The target is a protein containing an N-acetyltransferase domain. Its sequence is: MITRPIEQRDNAAVREIIRESLESHGLAIPGSAYFDPQLGELAQFYDSLPHAGYWVVEVEGRVMGGVGIAPFGIAPFGTAICELQKLYLRPEVQGRGLSRLLMDEALSFAACHYGQCYLETTHSLRTACILYEKYGFRLLPEPLPGSEHSAMDAWYLKDLEPHP

The site is made mostly of loops, with neighboring strands and a short stretch of helix. The binder is a nanobody, numbered sequentially along its chain rather than by an antibody scheme, and it starts as: QVKLEESGGGLVQAGRSLRLSCAASEHLSSIIIMGWFRQAPGKERESVAVIIIGNGRTSYADSVKGRFTISRDNAKKTLYLQMNSLKPEDTAVYYCAALYIGESIQISWGQGTQVTVSS

This is the structural model for those sequences.
Amino acid sequence: MITRPIEQRDNAAVREIIRESLESHGLAIPGSAYFDPQLGELAQFYDSLPHAGYWVVEVEGRVMGGVGIAPFGIAPFGTAICELQKLYLRPEVQGRGLSRLLMDEALSFAACHYGQCYLETTHSLRTACILYEKYGFRLLPEPLPGSEHSAMDAWYLKDLEPHP
Amino acid sequence: QVKLEESGGGLVQAGRSLRLSCAASEHLSSIIIMGWFRQAPGKERESVAVIIIGNGRTSYADSVKGRFTISRDNAKKTLYLQMNSLKPEDTAVYYCAALYIGESIQISWGQGTQVTVSS
């Protein structure tokens, strides 16, 4: 099992993982990541952003999921905060600790550049919500200003500690 | 609603220091981010320094790095900006702002304090 930065050759597989996951939860709807314009070009999208990345996990040479970190702008405060984005795994590898591997990679990267990490999700994704809470994310009463995924109904924020 | 009140501005000669204060009407524990911003005549308001209240992490505009320090005192509900080695180009109205969690998430601004640096 290997985590690595996304490459252009992974774009199609990651897109299908994300779209299939959202479909299976009834979230192939406006205001979810399903219709994000960057979805087919994630490698290029994250390369184009400052202090951003997307990581994939491989199992036996096959991409099985990923997670992203991107700057989250809050006018007028700028991008002191990042957003954790598009954490998904293929169903056949769930329950094997791969989501924790991806979370550790993403949050370690984020702590180098940001003071806080924000994410949007839905309460119906219960396993994901439990994971976020175990990682010290706290639930917010509403989305932060600048939110773009109106179909989500749960919003979390975590303070990032400086790297030693 | 959080109310913010700046103080400590004034007229100062280049090379000298000033310390700005921003008193908040509420405990800082309900605030996510605070910052200092400035607006010179005829220019856009720009970020000077930002602090994450929960963990104290800070960021600064390149033009002020090494000269300005943002800090907070939670017991006094006060944000500070220590401004050292002041330059004429630091002349501006300085504003304090906070992103606050109340019944809703919103941004509060202070009314501003004038800083004038003479050469």
């Amino acid at each position: 099992m290997i985590t690595r930065p996304i490459e252009q050759r992974d774009n199609a597989a990651v897109r299908e993982i994300i779209r299939e996951s959202l479909e299976s939860h009834g979230l192939a709807i406006p205001g979810s990541a399903y219709f994000d314009p960057q979805l087919g070009e994630l490698a290029q999208f994250y390369d184009s952003l400052p202090h951003a990345g997307y990581w994939v996990v491989e199992v036996e040479g096959r991409v099985m999921g990923g997670v992203g970190i991107a700057p989250f702008g809050i006018a007028p405060f700028g991008t002191a905060i990042c957003e954790l984005q598009k954490l998904y795994l293929r169903p056949e590898v769930q329950g094997r600790g791969l989501s924790r591997l991806l979370m550790d990679e993403a949050l370690s990267f984020a702590a180098c550049h940001y003071g806080q990490c924000y994410l949007e999700t839905t309460h119906s994704l219960r396993t994901a919500c439990i994971l976020y809470e175990k990682y010290g994310f706290r639930l917010l009463p509403e989305p932060l200003p600048g939110s773009e995924h109106s179909a989500m109904d749960a919003w979390y924020l975590k303070d990032l500690e400086p790297h030693p | 609603q959080v109310k913010l009140e700046e103080s400590g501005g004034g007229l100062v000669q280049a090379g000298r220091s000033l310390r700005l204060s921003c008193a908040a009407s509420e405990h800082l524990s309900s605030i996510i981010i605070m910052g200092w911003f400035r607006q010179a005549p005829g220019k856009e308001r720009e970020s000077v320094a930002v602090i994450i209240i929960g963990n104290g992490r800070t960021s600064y505009a390149d033009s002020v790095k090494g000269r300005f320090t943002i800090s907070r005192d939670n017991a006094k509900k006060t944000l500070y900006l220590q401004m050292n080695s002041l330059k004429p180009e630091d002349t501006a109205v300085y504003y304090c702002a906070a992103l606050y969690i109340g019944e809703s998430i919103q941004i509060s601004w202070g009314q501003g304090t004038q800083v004038t640096v003479s050469s």

All structures and outcomes here come from computer prediction, and real binding may differ.

## Position 99 in CDR3

In the starting design, binder Leu99 rests against the target's Phe77 and Pro145. What does an aromatic ring do here, in L99F?

Predicted binding is weaker, so the starting design remains the current lead. Phe99 keeps both partners and adds Ile74 and Leu144, while binder Arg57 loses touch with target Gly115 and Pro162. The ring may be too bulky to fit without disturbing the rest of the interface.

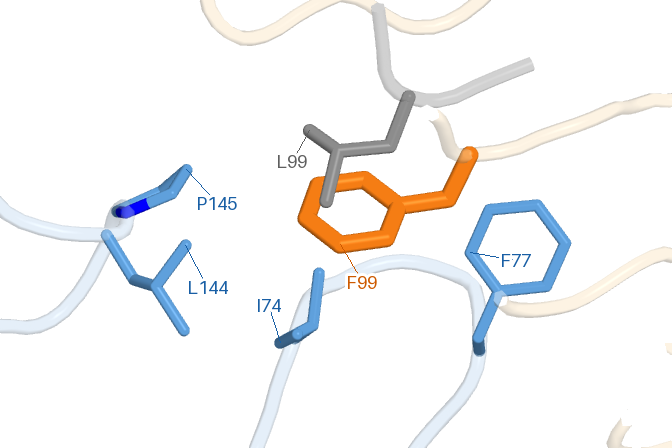
L99F beside target Ile74, Phe77, Leu144 and Pro145, with the old side chain gray, the new one orange and target residues blue. Here and below, any dashes link polar atoms that lie close in one sampled model; the discussion ignores those that don't recur across predictions.

## Position 50 in CDR2

Binder Val50 also touches target Phe77. How does the larger side chain of V50Y fare?

It is predicted to stabilize the complex, and this variant becomes the current lead. Tyr50 reaches target Ala80. Despite some losses elsewhere, binder Ile52 now meets Asp159, and binder Asn55 and Arg57 gain hydrogen bonds to Glu161. Tyrosine probably fills spare room and settles CDR2 against the target.

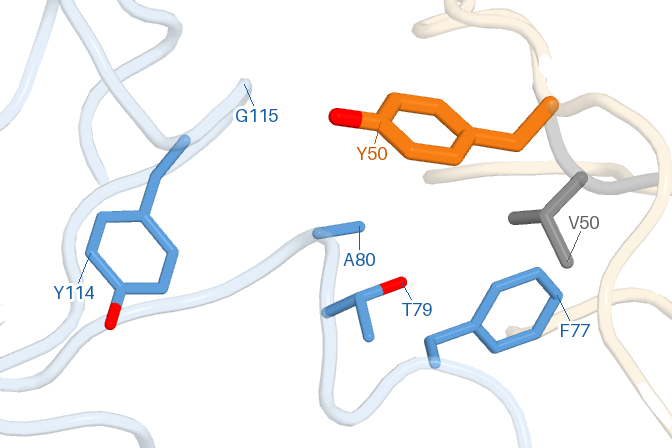
V50Y with target Phe77, Thr79, Ala80, Tyr114 and Gly115.

## Glycine at 50

Binder Tyr50 now lies against target Ala80. What happens when Y50G removes the side chain?

The variant is predicted to bind far worse. Gly50 makes no lasting contact, the nanobody shifts, and CDR2 loses interactions with target Asp159, Leu160 and Glu161. Bulk here seems to support the whole loop, so Tyr50 stays.

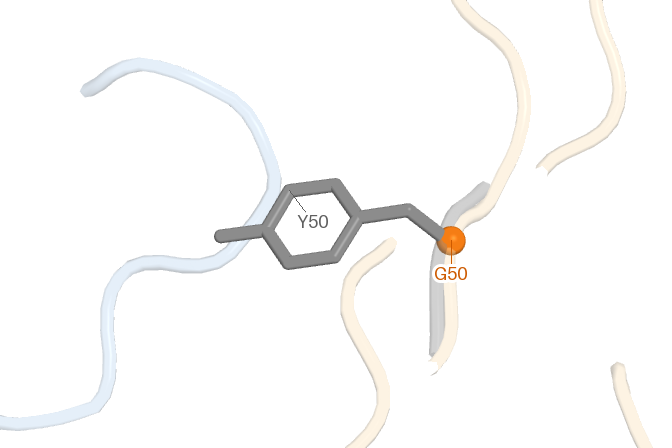
Y50G, with the old binder laid onto the new pose and no target residue near enough to draw.

## Position 57 in CDR2

Binder Arg57 hydrogen-bonds to the backbone of target Ala111, Tyr114, Leu160 and Glu161, and leans on Pro162. What follows from R57G?

The substitution is expected to reduce affinity sharply and is dropped. Gly57 holds none of those partners. Arginine's long reach and hydrogen-bond donors suit exposed backbone carbonyls, and glycine offers no equivalent.

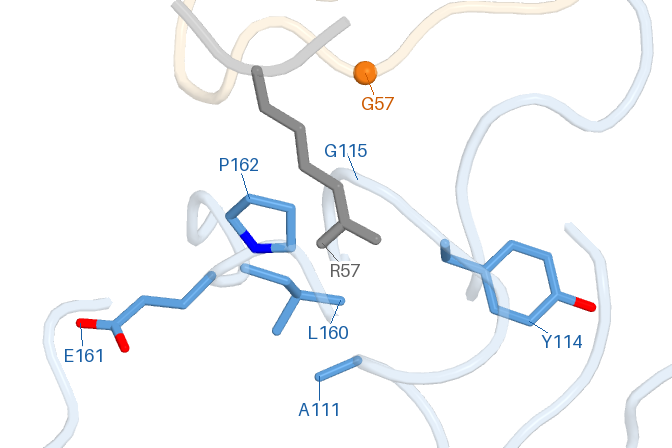
R57G with target Ala111, Tyr114, Leu160, Glu161 and Pro162.

## Position 105 in CDR3

Binder Ile105 touches target Leu140, Pro141, Glu142 and Leu144, and its backbone hydrogen-bonds to Glu142. What does proline do, in I105P?

Predicted binding is essentially unchanged, and the current lead stands. Pro105 has no stable target contact, but the backbone of binder Gly102 picks up a hydrogen bond to Glu142. The loop may compensate by rearranging.

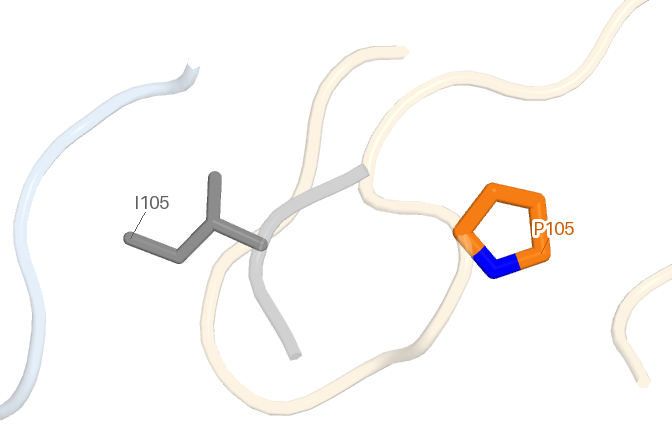
I105P, with the old binder laid onto the new pose and no target residue within drawing range.

## Position 32 in CDR1

Binder Ile32 sits against Leu157 on a target strand. Does moving a methyl branch, as I32L does, matter?

It is predicted to boost binding, and Leu32 joins Tyr50 in the current lead. The partner is still Leu157, while binder Ile105 gains target Pro145. Leucine may fit the strand more comfortably, though the contacts offer little explanation.

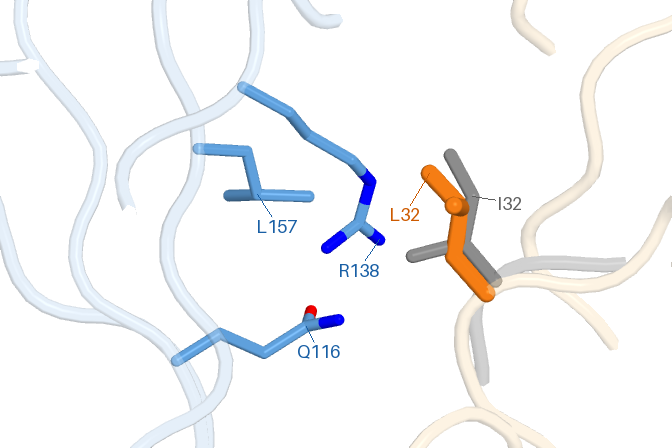
I32L with target Gln116, Arg138 and Leu157.

## Position 52 in CDR2

Binder Ile52 contacts target Gly115, Gln116 and Asp159. What comes of the ring introduced by I52F?

The variant is predicted to bind worse and is set aside. Phe52 retains Gly115 and Gln116 but trades Asp159 for Ala80. Even with a new backbone hydrogen bond from binder Leu32 to target Gln116, the ring appears to suit this space less well than a compact branched chain.

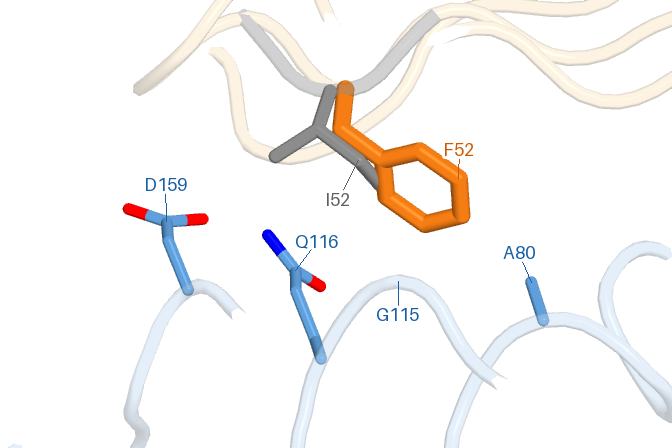
I52F with target Ala80, Gly115, Gln116 and Asp159.

## Position 107 in CDR3

Binder Ile107 lies against target Ile74 and Pro76. How does its isomer behave, in I107L?

This substitution is predicted to destabilize the complex, so Ile107 remains. Leu107 keeps Pro76 and exchanges Ile74 for Phe77, and binder Leu99 loses Ile74 too. Elsewhere, binder Tyr50 gains Phe77 and Ile101 gains Pro141. Leucine's different branching may unsettle nearby packing.

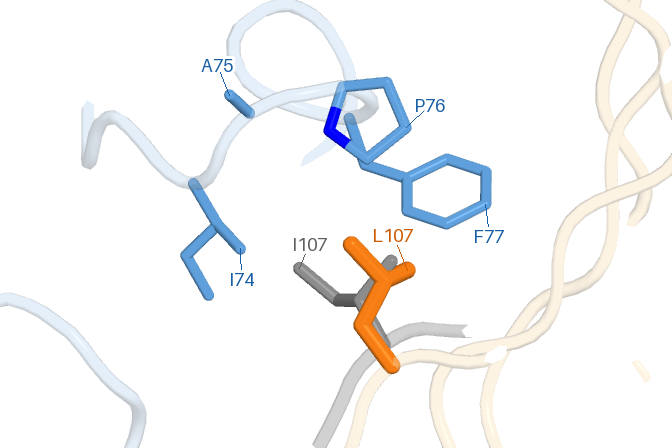
I107L with target Ile74, Ala75, Pro76 and Phe77.

## Tyrosine at 57

Binder Arg57 still bonds to the target backbone at Ala111, Tyr114, Leu160 and Glu161. What if R57Y puts a different large, polar residue there?

Predicted binding is much weaker, and arginine is kept. Tyr57 touches Gly115 and Pro162 but makes none of those hydrogen bonds. Taken with glycine, this suggests that the site needs arginine's donors and that bulk cannot replace them.

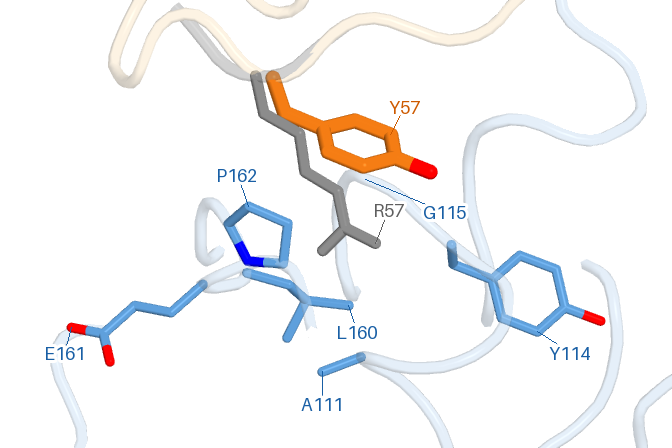
R57Y with target Ala111, Tyr114, Gly115, Leu160, Glu161 and Pro162.

## Leucine at 105

In the current lead, binder Ile105 meets target Leu140, Glu142, Leu144 and Pro145, with its backbone bond to Glu142 intact. What is the effect of I105L?

It is predicted to diminish binding greatly and is discarded. The variant cannot be placed reliably on the target, so its contacts are unknown. Since proline was tolerated in an earlier lead, the cause may involve loop shape more than any particular contact.

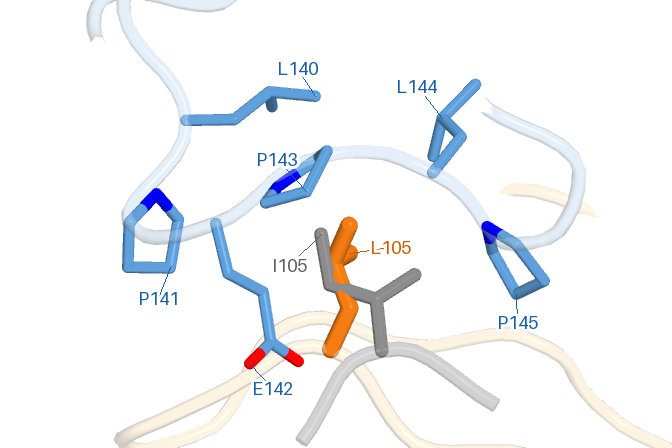
I105L with the target segment from Leu140 to Pro145.

## Position 55 in CDR2

Binder Asn55 hydrogen-bonds to target Glu161 and the backbone of Leu160. How does N55F, which exchanges an amide for a ring, turn out?

Affinity is expected to fall steeply, so Asn55 stays. Phe55 lies along Asp159 to Pro162 without hydrogen bonding, and binder Arg57 loses its own bonds to Leu160 and Glu161. A nonpolar ring on this acidic stretch probably disrupts the shared polar network.

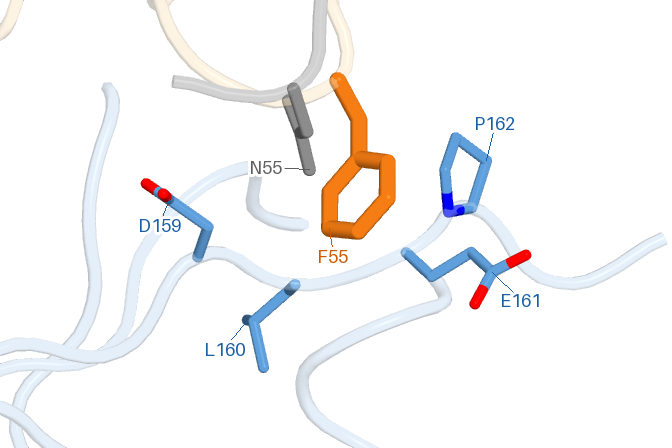
N55F with target Asp159, Leu160, Glu161 and Pro162.

## Tyrosine at 99

Binder Leu99 now nestles among target Ile74, Phe77 and Pro145. What does L99Y make of these surroundings?

The variant is predicted to bind much worse and is not retained. No dependable binding arrangement emerges. As with phenylalanine, crowding is plausible, and burying a hydroxyl among nonpolar groups could add to the cost.

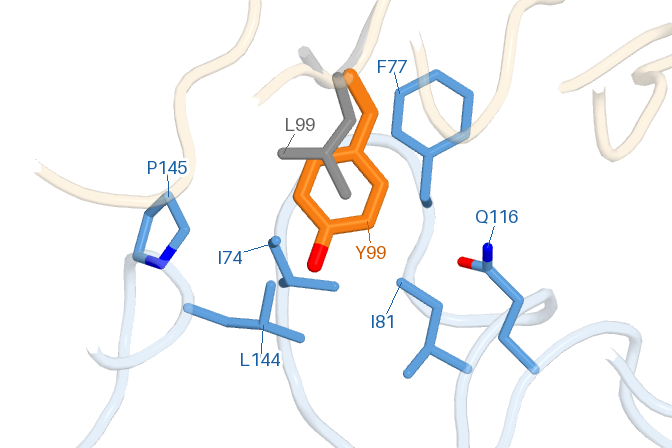
L99Y laid onto the earlier design's pose, with target Ile74, Phe77, Ile81, Gln116, Leu144 and Pro145.

## Valine at 105

Binder Ile105 spans target Leu140, Glu142, Leu144 and Pro145. What happens when I105V shortens it by one carbon?

Expected affinity is reduced, and isoleucine stays. Val105 touches only Pro145 and loses the backbone bond to Glu142. Proline also gave up that bond, but there binder Gly102 supplied a replacement, which may explain the difference.

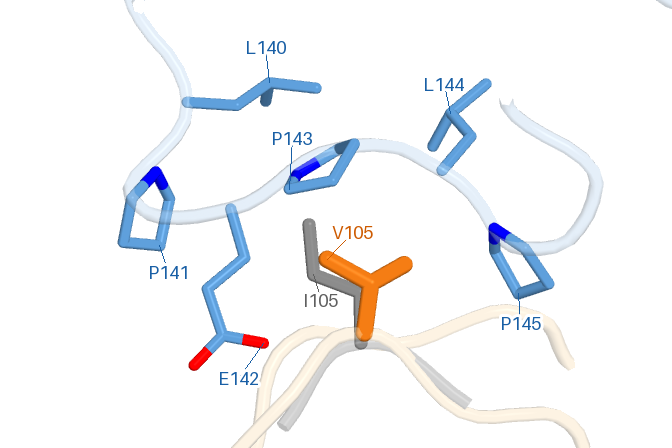
I105V with target residues Leu140 through Pro145.

## Position 54 in CDR2

Binder Gly54 only grazes target Asp159. What does adding a side chain, through G54Y, bring?

It is predicted to destabilize the complex severely, leaving the current lead in place. Tyr54 does rest against Asp159, so the contacts do not explain the loss. The loop may need a backbone conformation that glycine adopts more easily.

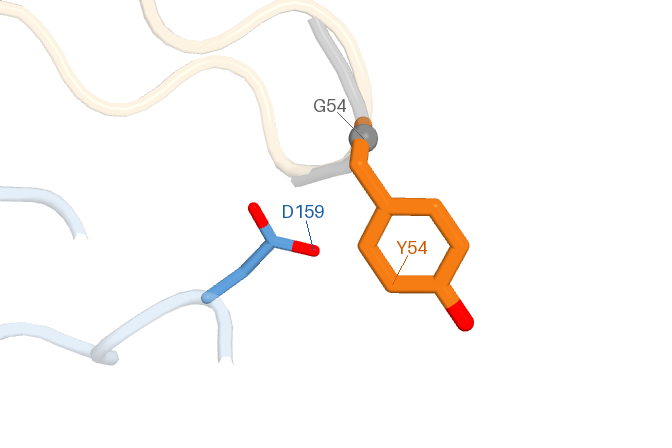
G54Y beside target Asp159.

## Position 33 in CDR1

Binder Ile33 presses against target Phe77. How does I33Y, offering one ring to another, perform?

Predicted binding is far weaker, and Ile33 is kept. The modelled placement is too uncertain to give new contacts. Several binder side chains already surround Phe77, so there may be no room for tyrosine.

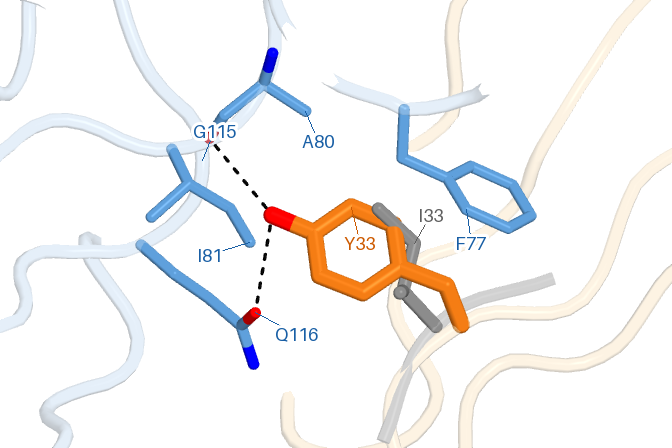
I33Y with target Phe77, Ala80, Ile81, Gly115 and Gln116.

## Histidine at 107

Binder Ile107 still touches target Ile74 and Pro76. What does the small polar ring of I107H do?

It is expected to enhance affinity, and the variant becomes the current lead. His107 contacts only Pro76, while binder Tyr50 gains Phe77 and Ile101 gains Pro141. Those gains also appeared with leucine, so they cannot alone explain the result. The flat ring may simply sit better against proline.

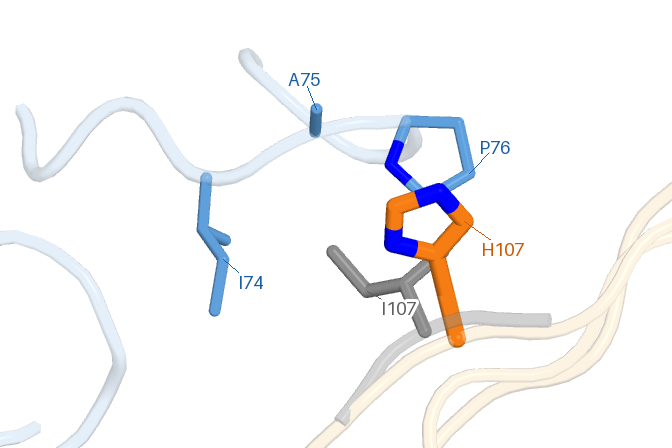
I107H with target Ile74, Ala75 and Pro76.

## The resulting design

The best design overall carries V50Y, I32L and I107H. It is predicted to bind far better than the start, with a confidently modelled interface. Its sequence is: QVKLEESGGGLVQAGRSLRLSCAASEHLSSILIMGWFRQAPGKERESVAYIIIGNGRTSYADSVKGRFTISRDNAKKTLYLQMNSLKPEDTAVYYCAALYIGESIQHSWGQGTQVTVSS

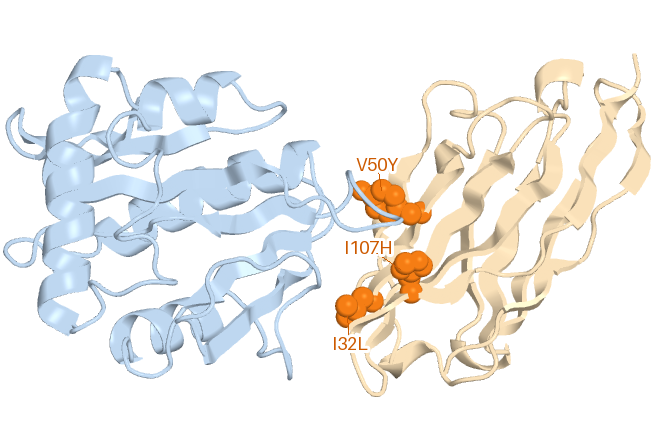
The final complex, with the target pale blue, the binder pale orange and side chains that differ from the start as orange spheres.

## What the target asks of a binder

The predictions favor a closely fitted, largely nonpolar cover for target Pro76 and Phe77. Binder Ile33, Tyr50, Leu99 and His107 supply it, along with framework Phe37 and Trp109, which were not varied. Rings are favored at 50 and 107, while branched aliphatic chains do better at 33, 52 and 99. Leucine at 32 suits target Leu157, and isoleucine at 105 suits the Leu140 to Pro145 loop, although proline was tolerated there.

They also favor polar partners for the target backbone around Ala111, Tyr114, Leu160 and Glu161, provided by binder Arg57 and Asn55, with glycine kept at 54. They argue against removing the side chain at 50 or 57, replacing those hydrogen-bond donors with aromatic rings, and treating isoleucine, leucine and valine as interchangeable.